A binder for the Rho GTPase-activating protein gacHH of Dictyostelium discoideum has to satisfy two kinds of chemistry at once. Across the helices and loops of this site, nonpolar side chains lie among lysines, arginines and amides, and covering the former risks stripping water from the latter without offering them a partner.

The target sequence is: SNKESLPFRRDVIEKVINHLRENSLDTEGIFRLSGNMESVRGIVKSFAHGEPNLSFEVHNISNALKHYLRSLDPPLIPYEFFLMLLDARKNEDAETIRNIFWKIPSDNRVVLTLLVDLMVKISENSNVNKMNSKNLSIVFGPTILKPRTPTLDRMALMTETQLQCGIIQTFIEDFHYIF

The starting antibody Fv is: VH: EVQLVESGGDLVQPGGSLRLSCAASGFTFSSYWMNWVRQAPGKGLEWVSFITGDSSITYYADSVKGRFTISRDNAKKSLYLQMTSLRAEDTAVYYCARGDWEYFDLWGQGTLVTVSS VL: EIVMTQSPATLSVSPGERATLSCRASQSVGSNLAWYQQKPGQAPRRLIYGASTRATGIPARFSGSGSGTEFTLTISSLQSEDFAIYYCQQYYDWPPTFGGGTKVEIK

Predicted complex (target, then binder):
């Protein structure tokens, strides 16, 4: 069901990412630790209405961004790119991943670039914030890269999840080559 | 007091099923990623499975993929491992472990699963 | 997956003496390495994380060093309660993996 899907709002996401870039790089467990669920729900609602409310503790903002991105339909990386990216990751083909990235619609590419740049900056400070590229890839893989029709087969789902995380890890680790 | 308590270990036949539980207390359970780690008698430690705080992501060791399912109920502060198609090599003490940044800062006492014909 | 190799398998040490335990990773794990102590019938207890940071409540006689592929746990003056099995564990990449353990015993 799509009852909880939310619209893609580039301007909102950019504002939230910029806020996190300024306020989260030293925050232990950023994107991994939970926030206050009542606050997070309210913040997500403000994102959906185009009026992001960022007057909250940083864990509430980061969790709200995760939930917002998870609720997008279509996802940040549109459905038609899912199988191509997974296949390119399976073959360890960063050049093809780069080529696919540049075919993504421009608004989505801008947001994805900003999001991955934030992840790079967080991972570069992982000795303080405890969030390396692998941890971040686990958080964001299935969040931003999803199939149009989810599988119910547990073995297939596990394989897809590993590849989804691997693609995000590639984005972070090869950022300057891909973006 | 901060603790993890496992239960549900038992003697089962090969091919059987078993559900392990882990009750958490003394900390904000939903804030932490959780793991199962096992130790066969007289052997070392082997990571089994992982789940994020909001259950959005799960991972499994290759040796258990397709047979084990990790889940959690944050309202009940509980972690679960549903095991099916059990094999003799699954015999182990199973530990619930809190994965503080992927190293395990809190462990339960363990529960013994024995798979024997 | 990243293979962790510990040596020696068994280390016989007299109380009050220094014990040195080695751990090698099959590829670089940076400083993403933890050490655990396990006594018979008990769960593991974390000693060190980040290769060299002692966990809260761990006595100063335990120290860790190394980075990349080579790591060492040193117990500077062994106490009777330190005779146990010690495991290293990488957390750089999934799955997290443990070494085979080093048993530290009295002699």
């Amino acid at each position: 069901s799509n009852k909880e899907s939310l619209p893609f709002r580039r301007d909102v996401i950019e504002k939230v990412i910029n806020h996190l870039r300024e306020n989260s790089l030293d925050t232990e467990g950023i994107f991994r630790l939970s926030g206050n669920m009542e606050s997070v729900r309210g913040i997500v609602k403000s994102f959906a209405h185009g009026e992001p409310n960022l007057s909250f503790e940083v864990h509430n903002i980061s969790n709200a961004l995760k939930h917002y991105l998870r609720s997008l339909d279509p996802p940040l990386i549109p459905y038609e790119f899912f199988l191509m990216l997974l296949d390119a990751r399976k073959n360890e083909d960063a050049e093809t991943i780069r080529n696919i990235f540049w075919k993504i619609p421009s608004d989505n590419r801008v947001v994805l670039t900003l999001l991955v740049d934030l992840m790079v900056k967080i991972s570069e400070n992982s000795n303080v914030n405890k969030m390396n590229s692998k941890n971040l890839s686990i958080v964001f893989g299935p969040t931003i890269l999803k199939p149009r029709t989810p599988t119910l087969d547990r073995m297939a789902l596990m394989t897809e999840t590993q590849l989804q995380c691997g693609i995000i890890q590639t984005f972070i680790e090869d950022f300057h080559y891909i973006f | 007091e901060v603790q993890l308590v496992e239960s549900g270990g038992d003697l089962v036949q090969p091919g059987g099923s078993l559900r392990l539980s882990c009750a958490a207390s003394g900390f904000t359970f939903s804030s932490y990623w959780m793991n199962w780690v096992r130790q066969a008698p007289g052997k070392g430690l082997e990571w089994v499975s992982f789940i994020t705080g909001d259950s959005s992501i799960t991972y499994y060791a290759d040796s258990v993929k397709g047979r084990f399912t990790i889940s959690r109920d944050n309202a009940k502060k509980s972690l679960y491992l549903q095991m099916t198609s059990l094999r003799a090599e699954d015999t182990a003490v199973y530990y619930c472990a809190r994965g503080d940044w992927e190293y395990f800062d809190l462990w339960g006492q363990g529960t013994l699963v024995t798979v024997s014909s | 997956e990243i293979v962790m190799t510990q040596s020696p398998a068994t280390l016989s040490v007299s109380p009050g003496e220094r014990a040195t335990l080695s751990c090698r990773a099959s590829q670089s794990v940076g400083s993403n390495l933890a050490w655990y102590q396990q006594k018979p019938g008990q769960a593991p207890r974390r000693l060190i994380y980040g290769a060299s940071t002692r966990a809260t409540g761990i006595p100063a006689r335990f120290s860790g060093s190394g980075s990349g592929t080579e790591f060492t746990l040193t117990i500077s003056s062994l106490q009777s309660e330190d005779f146990a099995i010690y495991y290293c564990q990488q957390y750089y990449d999934w799955p997290p993996t443990f070494g085979g353990g080093t048993k530290v015993e009295i002699k």

Numbering runs sequentially along each chain rather than by an antibody scheme. Binder residues are marked heavy or light, and unmarked residues belong to the target. Every structure and every effect on binding here comes from a prediction model's assessment of the interface, and none is measured.

The first design makes heavy W33→D/E102→Y, in CDR-H1 and CDR-H3. Neither old residue has contacts to describe, because the starting Fv cannot be placed reliably on the target. The mutant ranks just as poorly. Its placement is also uncertain, so the starting sequence remains the working design.

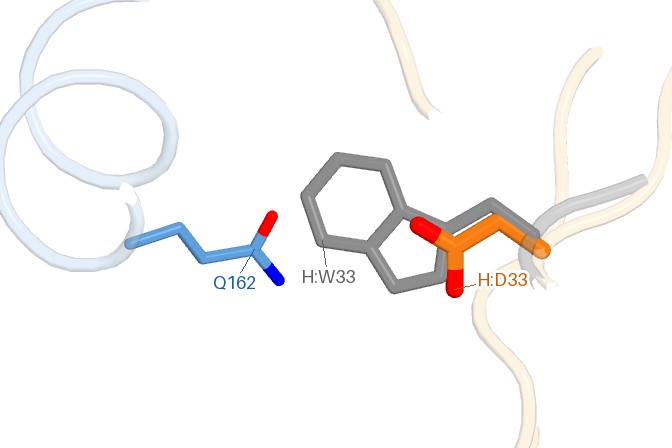
Heavy W33→D is shown near Q162, with the old binder laid onto the new pose, the old side chain gray, the new one orange and the target blue. Here and below, any dashes link polar atoms that lie close in one sampled model; only those that persist from model to model count as bonds in the text.

With no dependable contacts yet, the next design changes CDR-H2 through heavy T52→S/G53→D/I57→V/T58→I. It ranks better and becomes the working design. The Fv now has a defined position, with heavy V57 nestled against I138, P142, T161 and C165. The other contacts are glancing: heavy S52 with I138, heavy D53 with R32, S34 and K66, and heavy I58 with M158. A compact valine plausibly suits that largely nonpolar helical patch, though the four mutations cannot be separated.

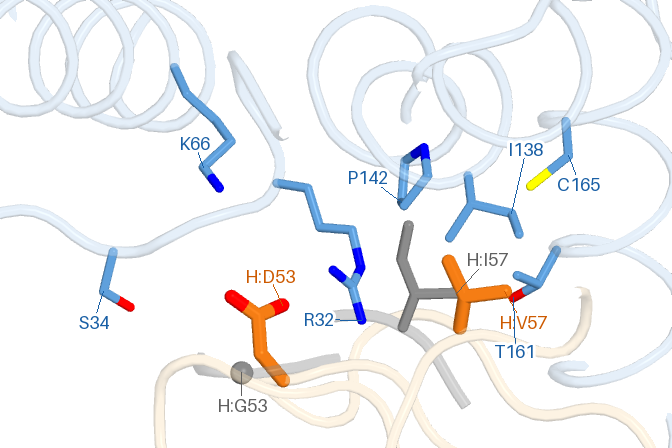
Heavy I57→V/G53→D are shown with R32, S34, K66, I138, P142, T161 and C165.

Heavy D53→S/V57→T/Y59→W stays in that loop, replacing the aspartate that skims R32, S34 and K66, the valine on the nonpolar patch and a tyrosine lying against Q162. The calculation disfavors it, and it is dropped. No reliable placement survives. Threonine may put a hydroxyl where a methyl fits better, or tryptophan may crowd Q162, but both explanations are conjecture.

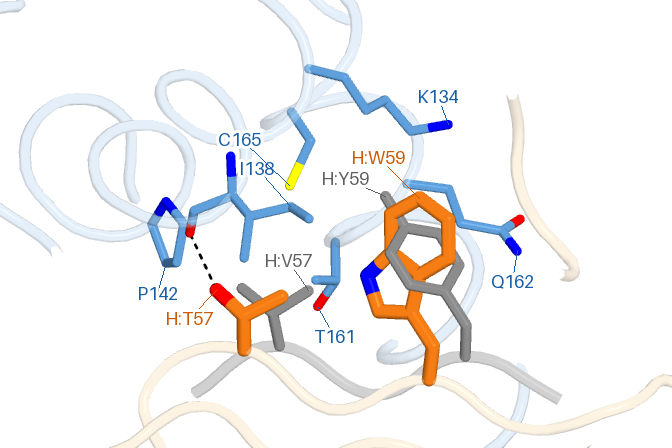
Heavy V57→T/Y59→W are shown with K134, I138, P142, T161, Q162 and C165.

Heavy G99→D in CDR-H3 comes with light N32→D/P96→L in CDR-L1 and CDR-L3. The glycine grazes R32, the asparagine grazes N132, and the proline has no consistent partner. The ranking is essentially unchanged, so the working design stands. Heavy D99 makes a salt bridge and a backbone hydrogen bond with R32, while neither new light residue engages the target. Heavy W101 also shifts from K134 to E28 and K130, so gains and losses may cancel.

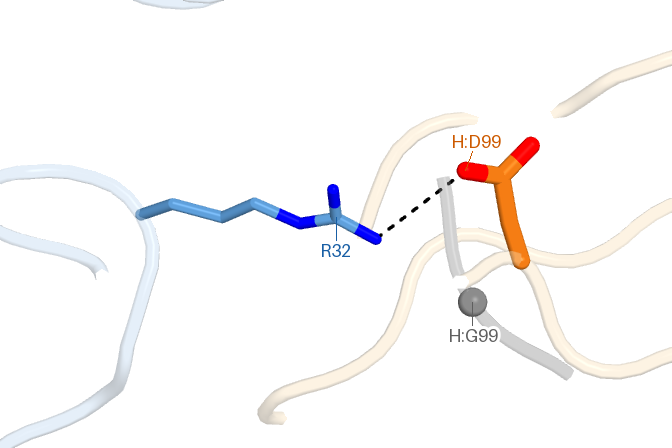
Heavy G99→D is shown beside R32.

A broader design combines heavy S31→T/F50→W/G99→D/D100→E with light N32→D. Beforehand, heavy S31 hydrogen-bonds to S34, heavy F50 rests on I138, and heavy D100 lies against R32 in a salt bridge; heavy G99 and light N32 only brush R32 and N132, respectively. This combination is favored, and all five mutations are carried forward. Heavy T31 lets go of S34, heavy W50 keeps I138, and the three new acids make only faint contacts. Elsewhere, heavy I58 gains a backbone hydrogen bond to Q162, and heavy W101 leaves K134 for E28 and G29. The mutated residues' own contacts do not explain the gain, which may reflect a resettling of the loops.

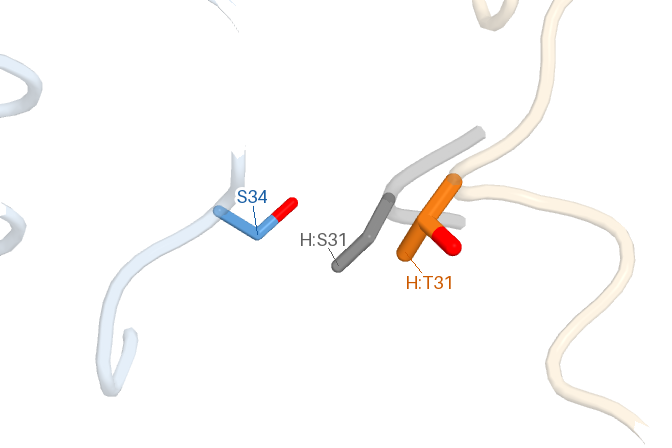
Heavy S31→T is shown beside S34.

Heavy W33→E/V57→I/W101→R alters three packing residues. Heavy W33 covers R32, N135 and I138, heavy V57 meets I138, T161 and C165, and heavy W101 spreads over E28, G29, R32, L33 and K130. The design ranks far worse and is discarded, with the Fv no longer securely placed. Exchanging two broad rings for flexible, charged side chains probably removes too much packing, although the larger isoleucine could contribute.

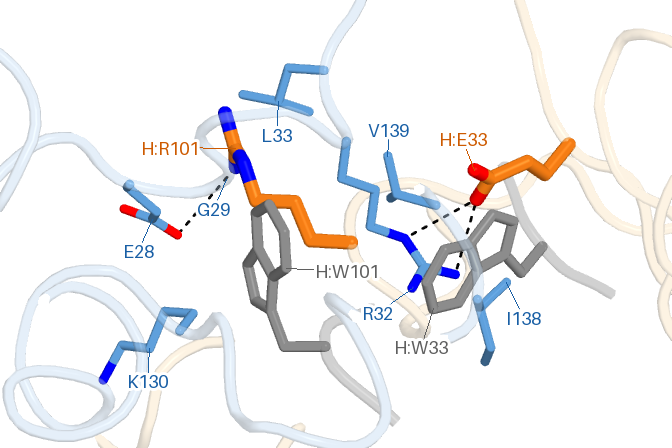
Heavy W101→R/W33→E are shown with E28, G29, R32, L33, K130, I138 and V139.

Heavy D99→Q and light D32→H replace aspartates in marginal contact with R32 and N132, respectively. The calculation strongly disfavors the pair, and both aspartates stay. The mutant has no dependable docking, a larger effect than those faint contacts would suggest. Lost negative charge may matter near this basic surface, but glycine and asparagine are tolerated in an earlier working design, so added bulk is also a suspect.

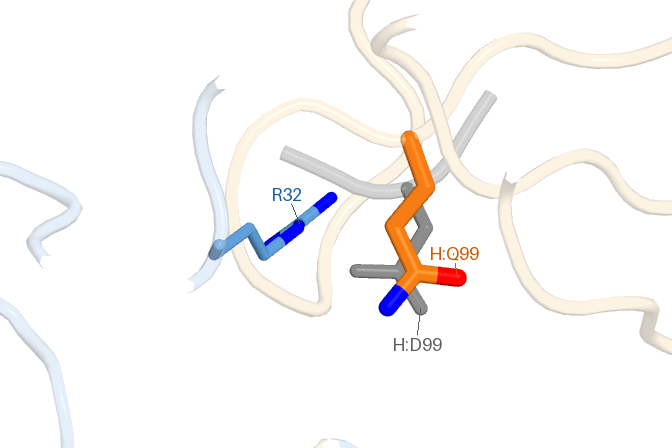
Heavy D99→Q is shown beside R32.

Next, heavy W50→F accompanies light G30→K/Y91→W. The heavy tryptophan sits on I138, the light glycine has no regular contact, and the light tyrosine shares a backbone hydrogen bond with K134. The result ranks better and takes over as the working design. Heavy F50 still covers I138, light K30 stays free, and light W91 lies against K134. An indole along the lysine's methylene chain is chemically reasonable, but this design does not isolate it as the cause.

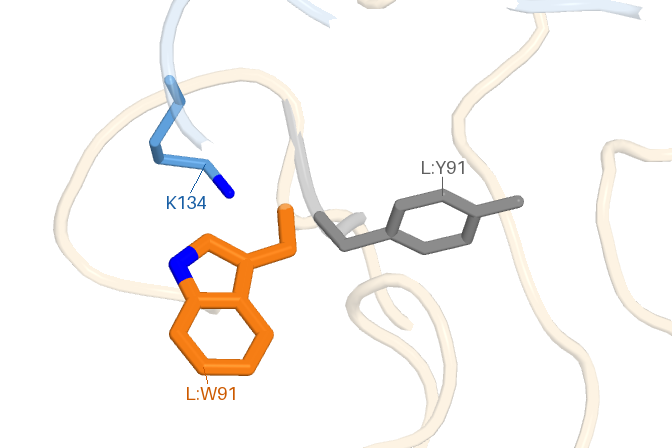
Light Y91→W is shown beside K134.

Light K30→R/W91→Y then exchanges that free lysine and the tryptophan lying on K134. The calculation has no real preference, so neither mutation is kept. Light R30 is also free, and light Y91 only skims N132 and K134. New hydrogen bonds from heavy E100 to R32 and from heavy E102 to the N135 backbone may compensate. The tie suggests that the tryptophan alone does not account for the preceding gain.

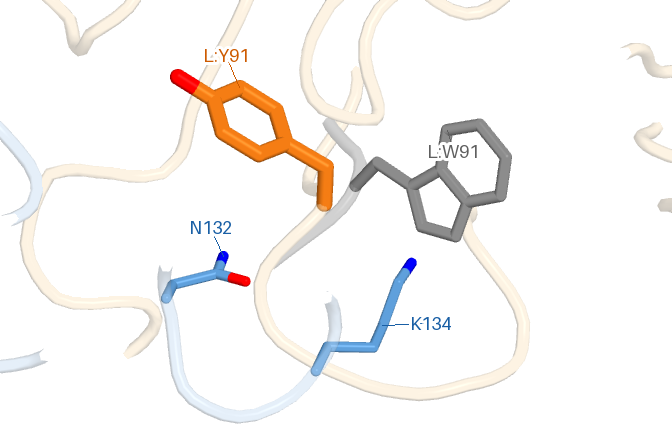
Light W91→Y is shown with N132 and K134.

Heavy N35→H in CDR-H1 and light G50→D in CDR-L2 change two residues with no persistent target contact. The design ranks about level and is not adopted. Heavy H35 remains off the target, while light D50 forms a salt bridge with K130 and heavy D99 loses its backbone hydrogen bond to R32. The new ion pair may do little more than repay the cost of displacing water.

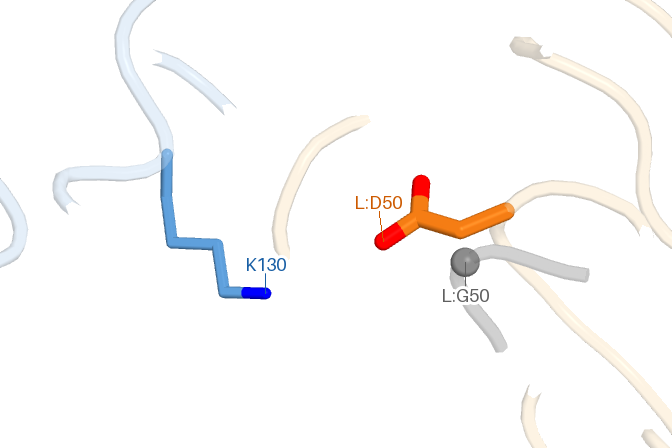
Light G50→D is shown beside K130.

Heavy Y103→A, on its own, removes a CDR-H3 ring that has no stable hold on the target. It is favored by the calculation and joins the working design. The alanine makes no lasting contact either, and packing is actually lost between heavy W101 and L33 and between heavy E102 and K134. The gain belongs to this mutation, yet the contacts do not explain it. Perhaps the smaller side chain lets the loop settle more comfortably.

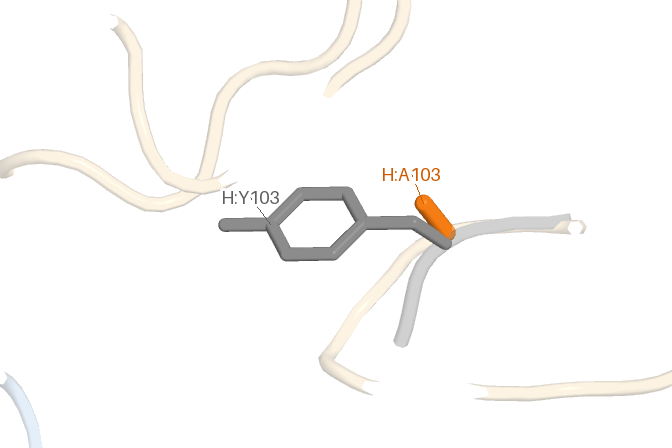
Heavy Y103→A is shown with no target residue near enough to draw.

At the base of the same loop, heavy R98→K swaps a residue that stands clear of the target. The ranking hardly moves, and the arginine is retained. The lysine also stands clear. Heavy W101 regains L33 and light D32 settles against N132, but heavy E100 approaches the like-charged E28, which may offset those additions.

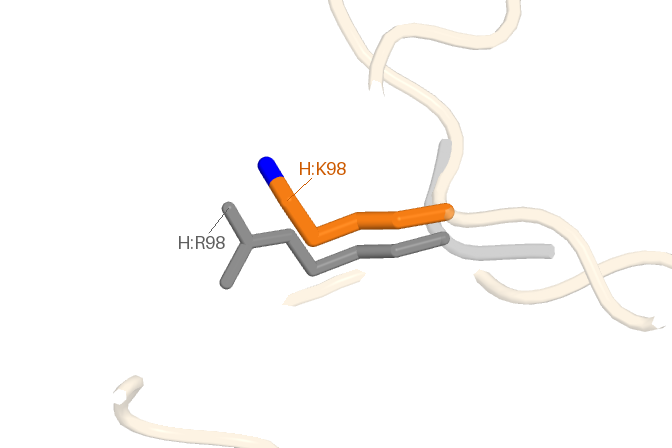
Heavy R98→K is shown without target residues, none being close enough.

Heavy F50→W/A103→Y with light W91→Y restores three earlier aromatics, replacing the phenylalanine on I138, the unengaged alanine and the tryptophan on K134. This ranks worse and is set aside. Heavy W50 keeps I138, heavy Y103 just reaches K130, and light Y91 makes backbone hydrogen bonds with N132 and K134. Meanwhile heavy V57 loses P142, and heavy D99 loses its salt bridge with R32. The returning heavy tyrosine is the likeliest cause, since its removal alone is favored.

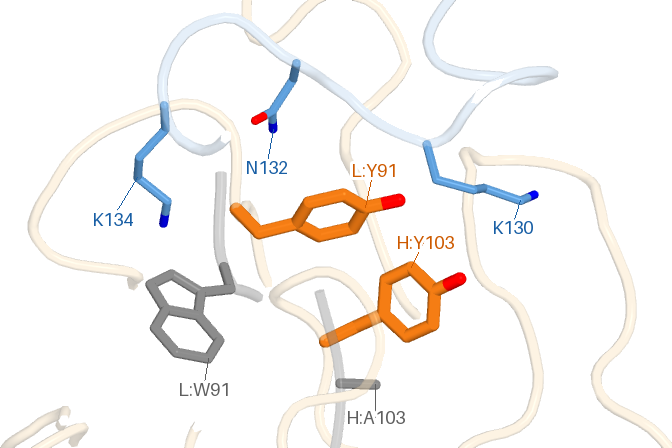
Light W91→Y and heavy A103→Y are shown with K130, N132 and K134.

Heavy N35→H/E102→D replaces the noncontacting asparagine and shortens a glutamate that forms a salt bridge with K134 and a hydrogen bond with N135. The calculation favors this design, and both mutations are carried forward. Heavy D102 keeps both interactions and adds a hydrogen bond to N132, while heavy H35 has no target partner. Heavy D54 now pairs with R70, and light W91 adds packing on I138 and a backbone hydrogen bond to K134. The shorter acid probably fits this polar cluster more closely, though a supporting role for the histidine cannot be excluded.

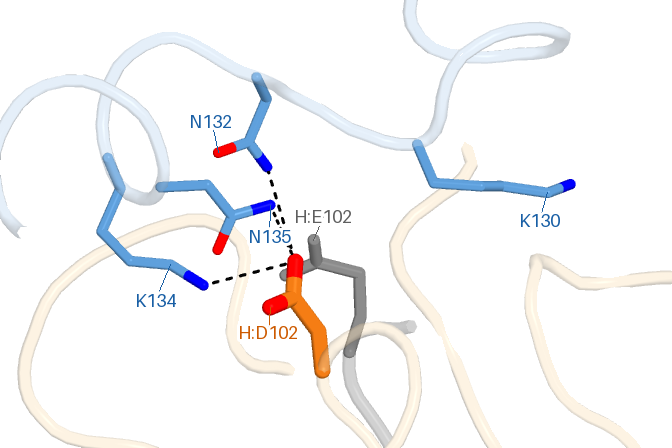
Heavy E102→D is shown with K130, N132, K134 and N135.

Heavy G66→D, at a framework position that skims M155 and M158, is paired with light K30→R, where the lysine is unengaged. The design ranks slightly worse and is not kept. Heavy D66 presses against M155, and light R30 finds no partner. Nearby framework residues gain contacts with R154 and M158, but heavy D102 loses its hydrogen bond to N135. That loss, or a carboxylate beside a nonpolar methionine, could explain the small penalty.

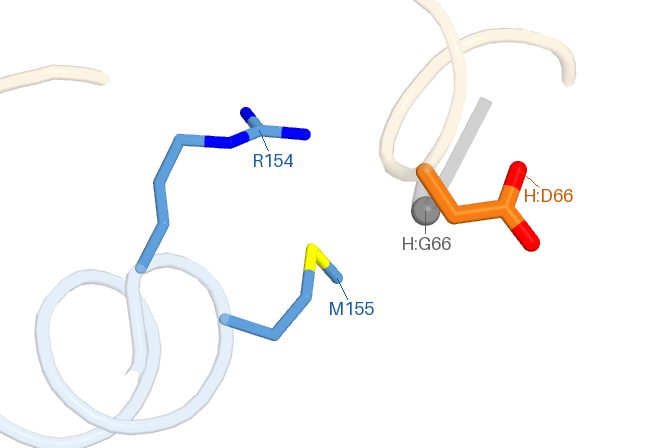
Heavy G66→D is shown with R154 and M155.

Heavy W33→D and light Y92→W replace the ring covering R32, N135 and I138 and a tyrosine at the fringe of N132 and K134. The pair is heavily disfavored, leaving the working design as it is. Light W92 leans on N132, but heavy D33 has no sustained contact, and the hydrogen bonds from heavy D99 to R32 and from light D32 to N132 disappear. Loss of the heavy indole is the probable cause, since a short acid cannot span the same surface.

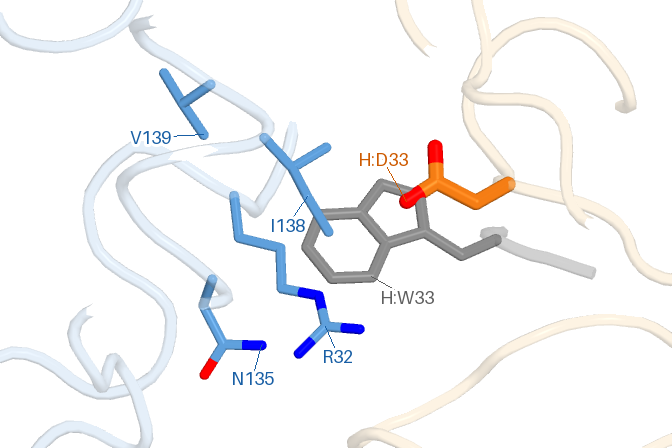
Heavy W33→D is shown with R32, N135, I138 and V139.

Light K30→R now appears alone, again replacing a lysine with no regular partner. The calculation is indifferent, and the lysine stays. The arginine brushes S123, E124 and S126, while heavy D54 loses its salt bridge with R70. Either basic residue seems acceptable here, which points to heavy G66→D as the source of the earlier slight penalty.

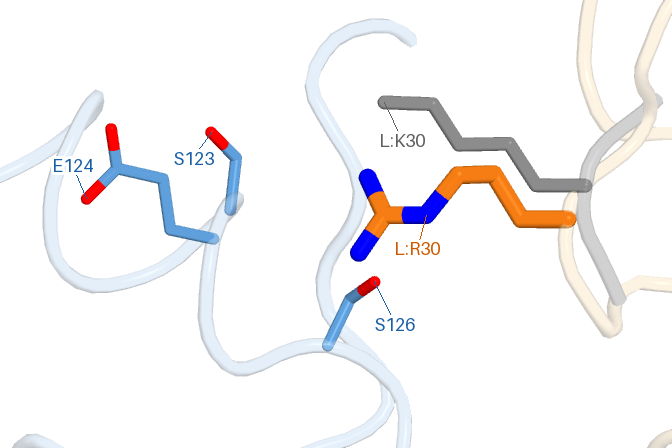
Light K30→R is shown with S123, E124 and S126.

Light G50→Y puts a ring in place of a CDR-L2 glycine that does not engage the target. It ranks about the same and is not carried forward. The tyrosine lies against N127 and K130, and the heavy chain picks up contacts with S34, R154 and M158. As with aspartate at this position, reaching K130 appears to add little.

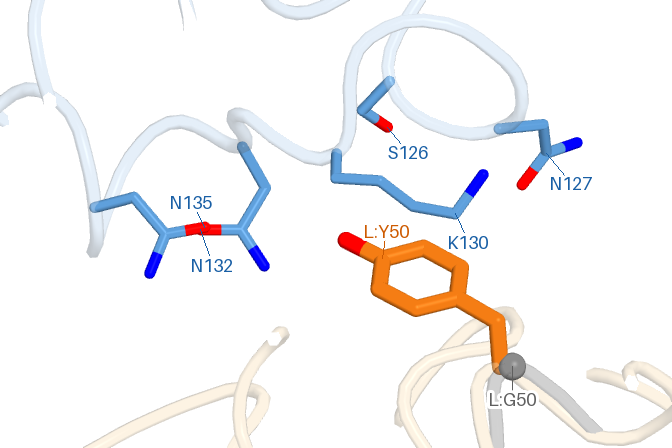
Light G50→Y is shown with S126, N127, K130, N132 and N135.

The best design overall is therefore the one completed by heavy N35→H/E102→D, which ranks far better than the start and has a confidently predicted interface. It carries heavy S31→T/N35→H/T52→S/G53→D/I57→V/T58→I/G99→D/D100→E/E102→D/Y103→A and light G30→K/N32→D/Y91→W.

Its sequence is: VH: EVQLVESGGDLVQPGGSLRLSCAASGFTFSTYWMHWVRQAPGKGLEWVSFISDDSSVIYYADSVKGRFTISRDNAKKSLYLQMTSLRAEDTAVYYCARDEWDAFDLWGQGTLVTVSS VL: EIVMTQSPATLSVSPGERATLSCRASQSVKSDLAWYQQKPGQAPRRLIYGASTRATGIPARFSGSGSGTEFTLTISSLQSEDFAIYYCQQWYDWPPTFGGGTKVEIK

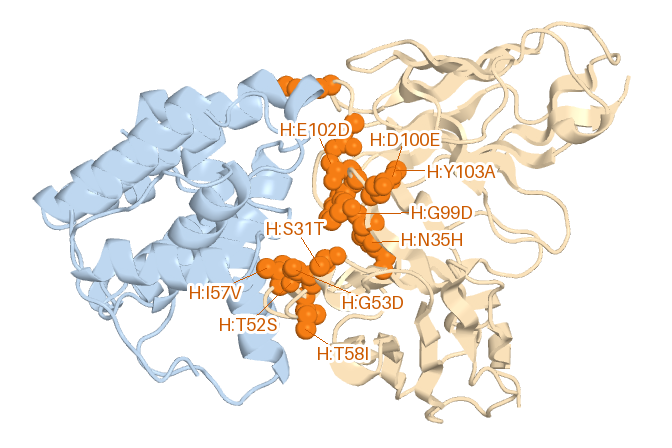
The whole final complex is shown with the target pale blue, the binder pale orange and the side chains that differ from the start as orange spheres.

The predictions favor a binder that surrounds I138 with aromatic rings, here heavy W33, heavy F50, light W91 and light W94, with the two light tryptophans also lying along K134. A compact nonpolar residue, heavy V57, suits the adjoining patch of P142, T161 and C165. Heavy Y59 and Y60 extend the packing to Q162 and M158, while the broad ring of heavy W101 covers E28, G29, L33 and K130. Around this packing, the modelled interface uses short acids: heavy D54 for R70, heavy D99 for R32, heavy D102 for N132, K134 and N135, and light D32 for N132. At heavy 103, alanine is favored over tyrosine, the only gain traced to a single mutation.

The calculation disfavors designs that put charges in place of heavy W33 or W101, exchange heavy V57 for threonine or isoleucine, or replace heavy D99 and light D32 with larger, nonacidic residues, although each warning rests on combined mutations. An acid at heavy 66 appears mildly unfavorable, and extra contacts from light 30 or light 50 bring no clear improvement in predicted binding.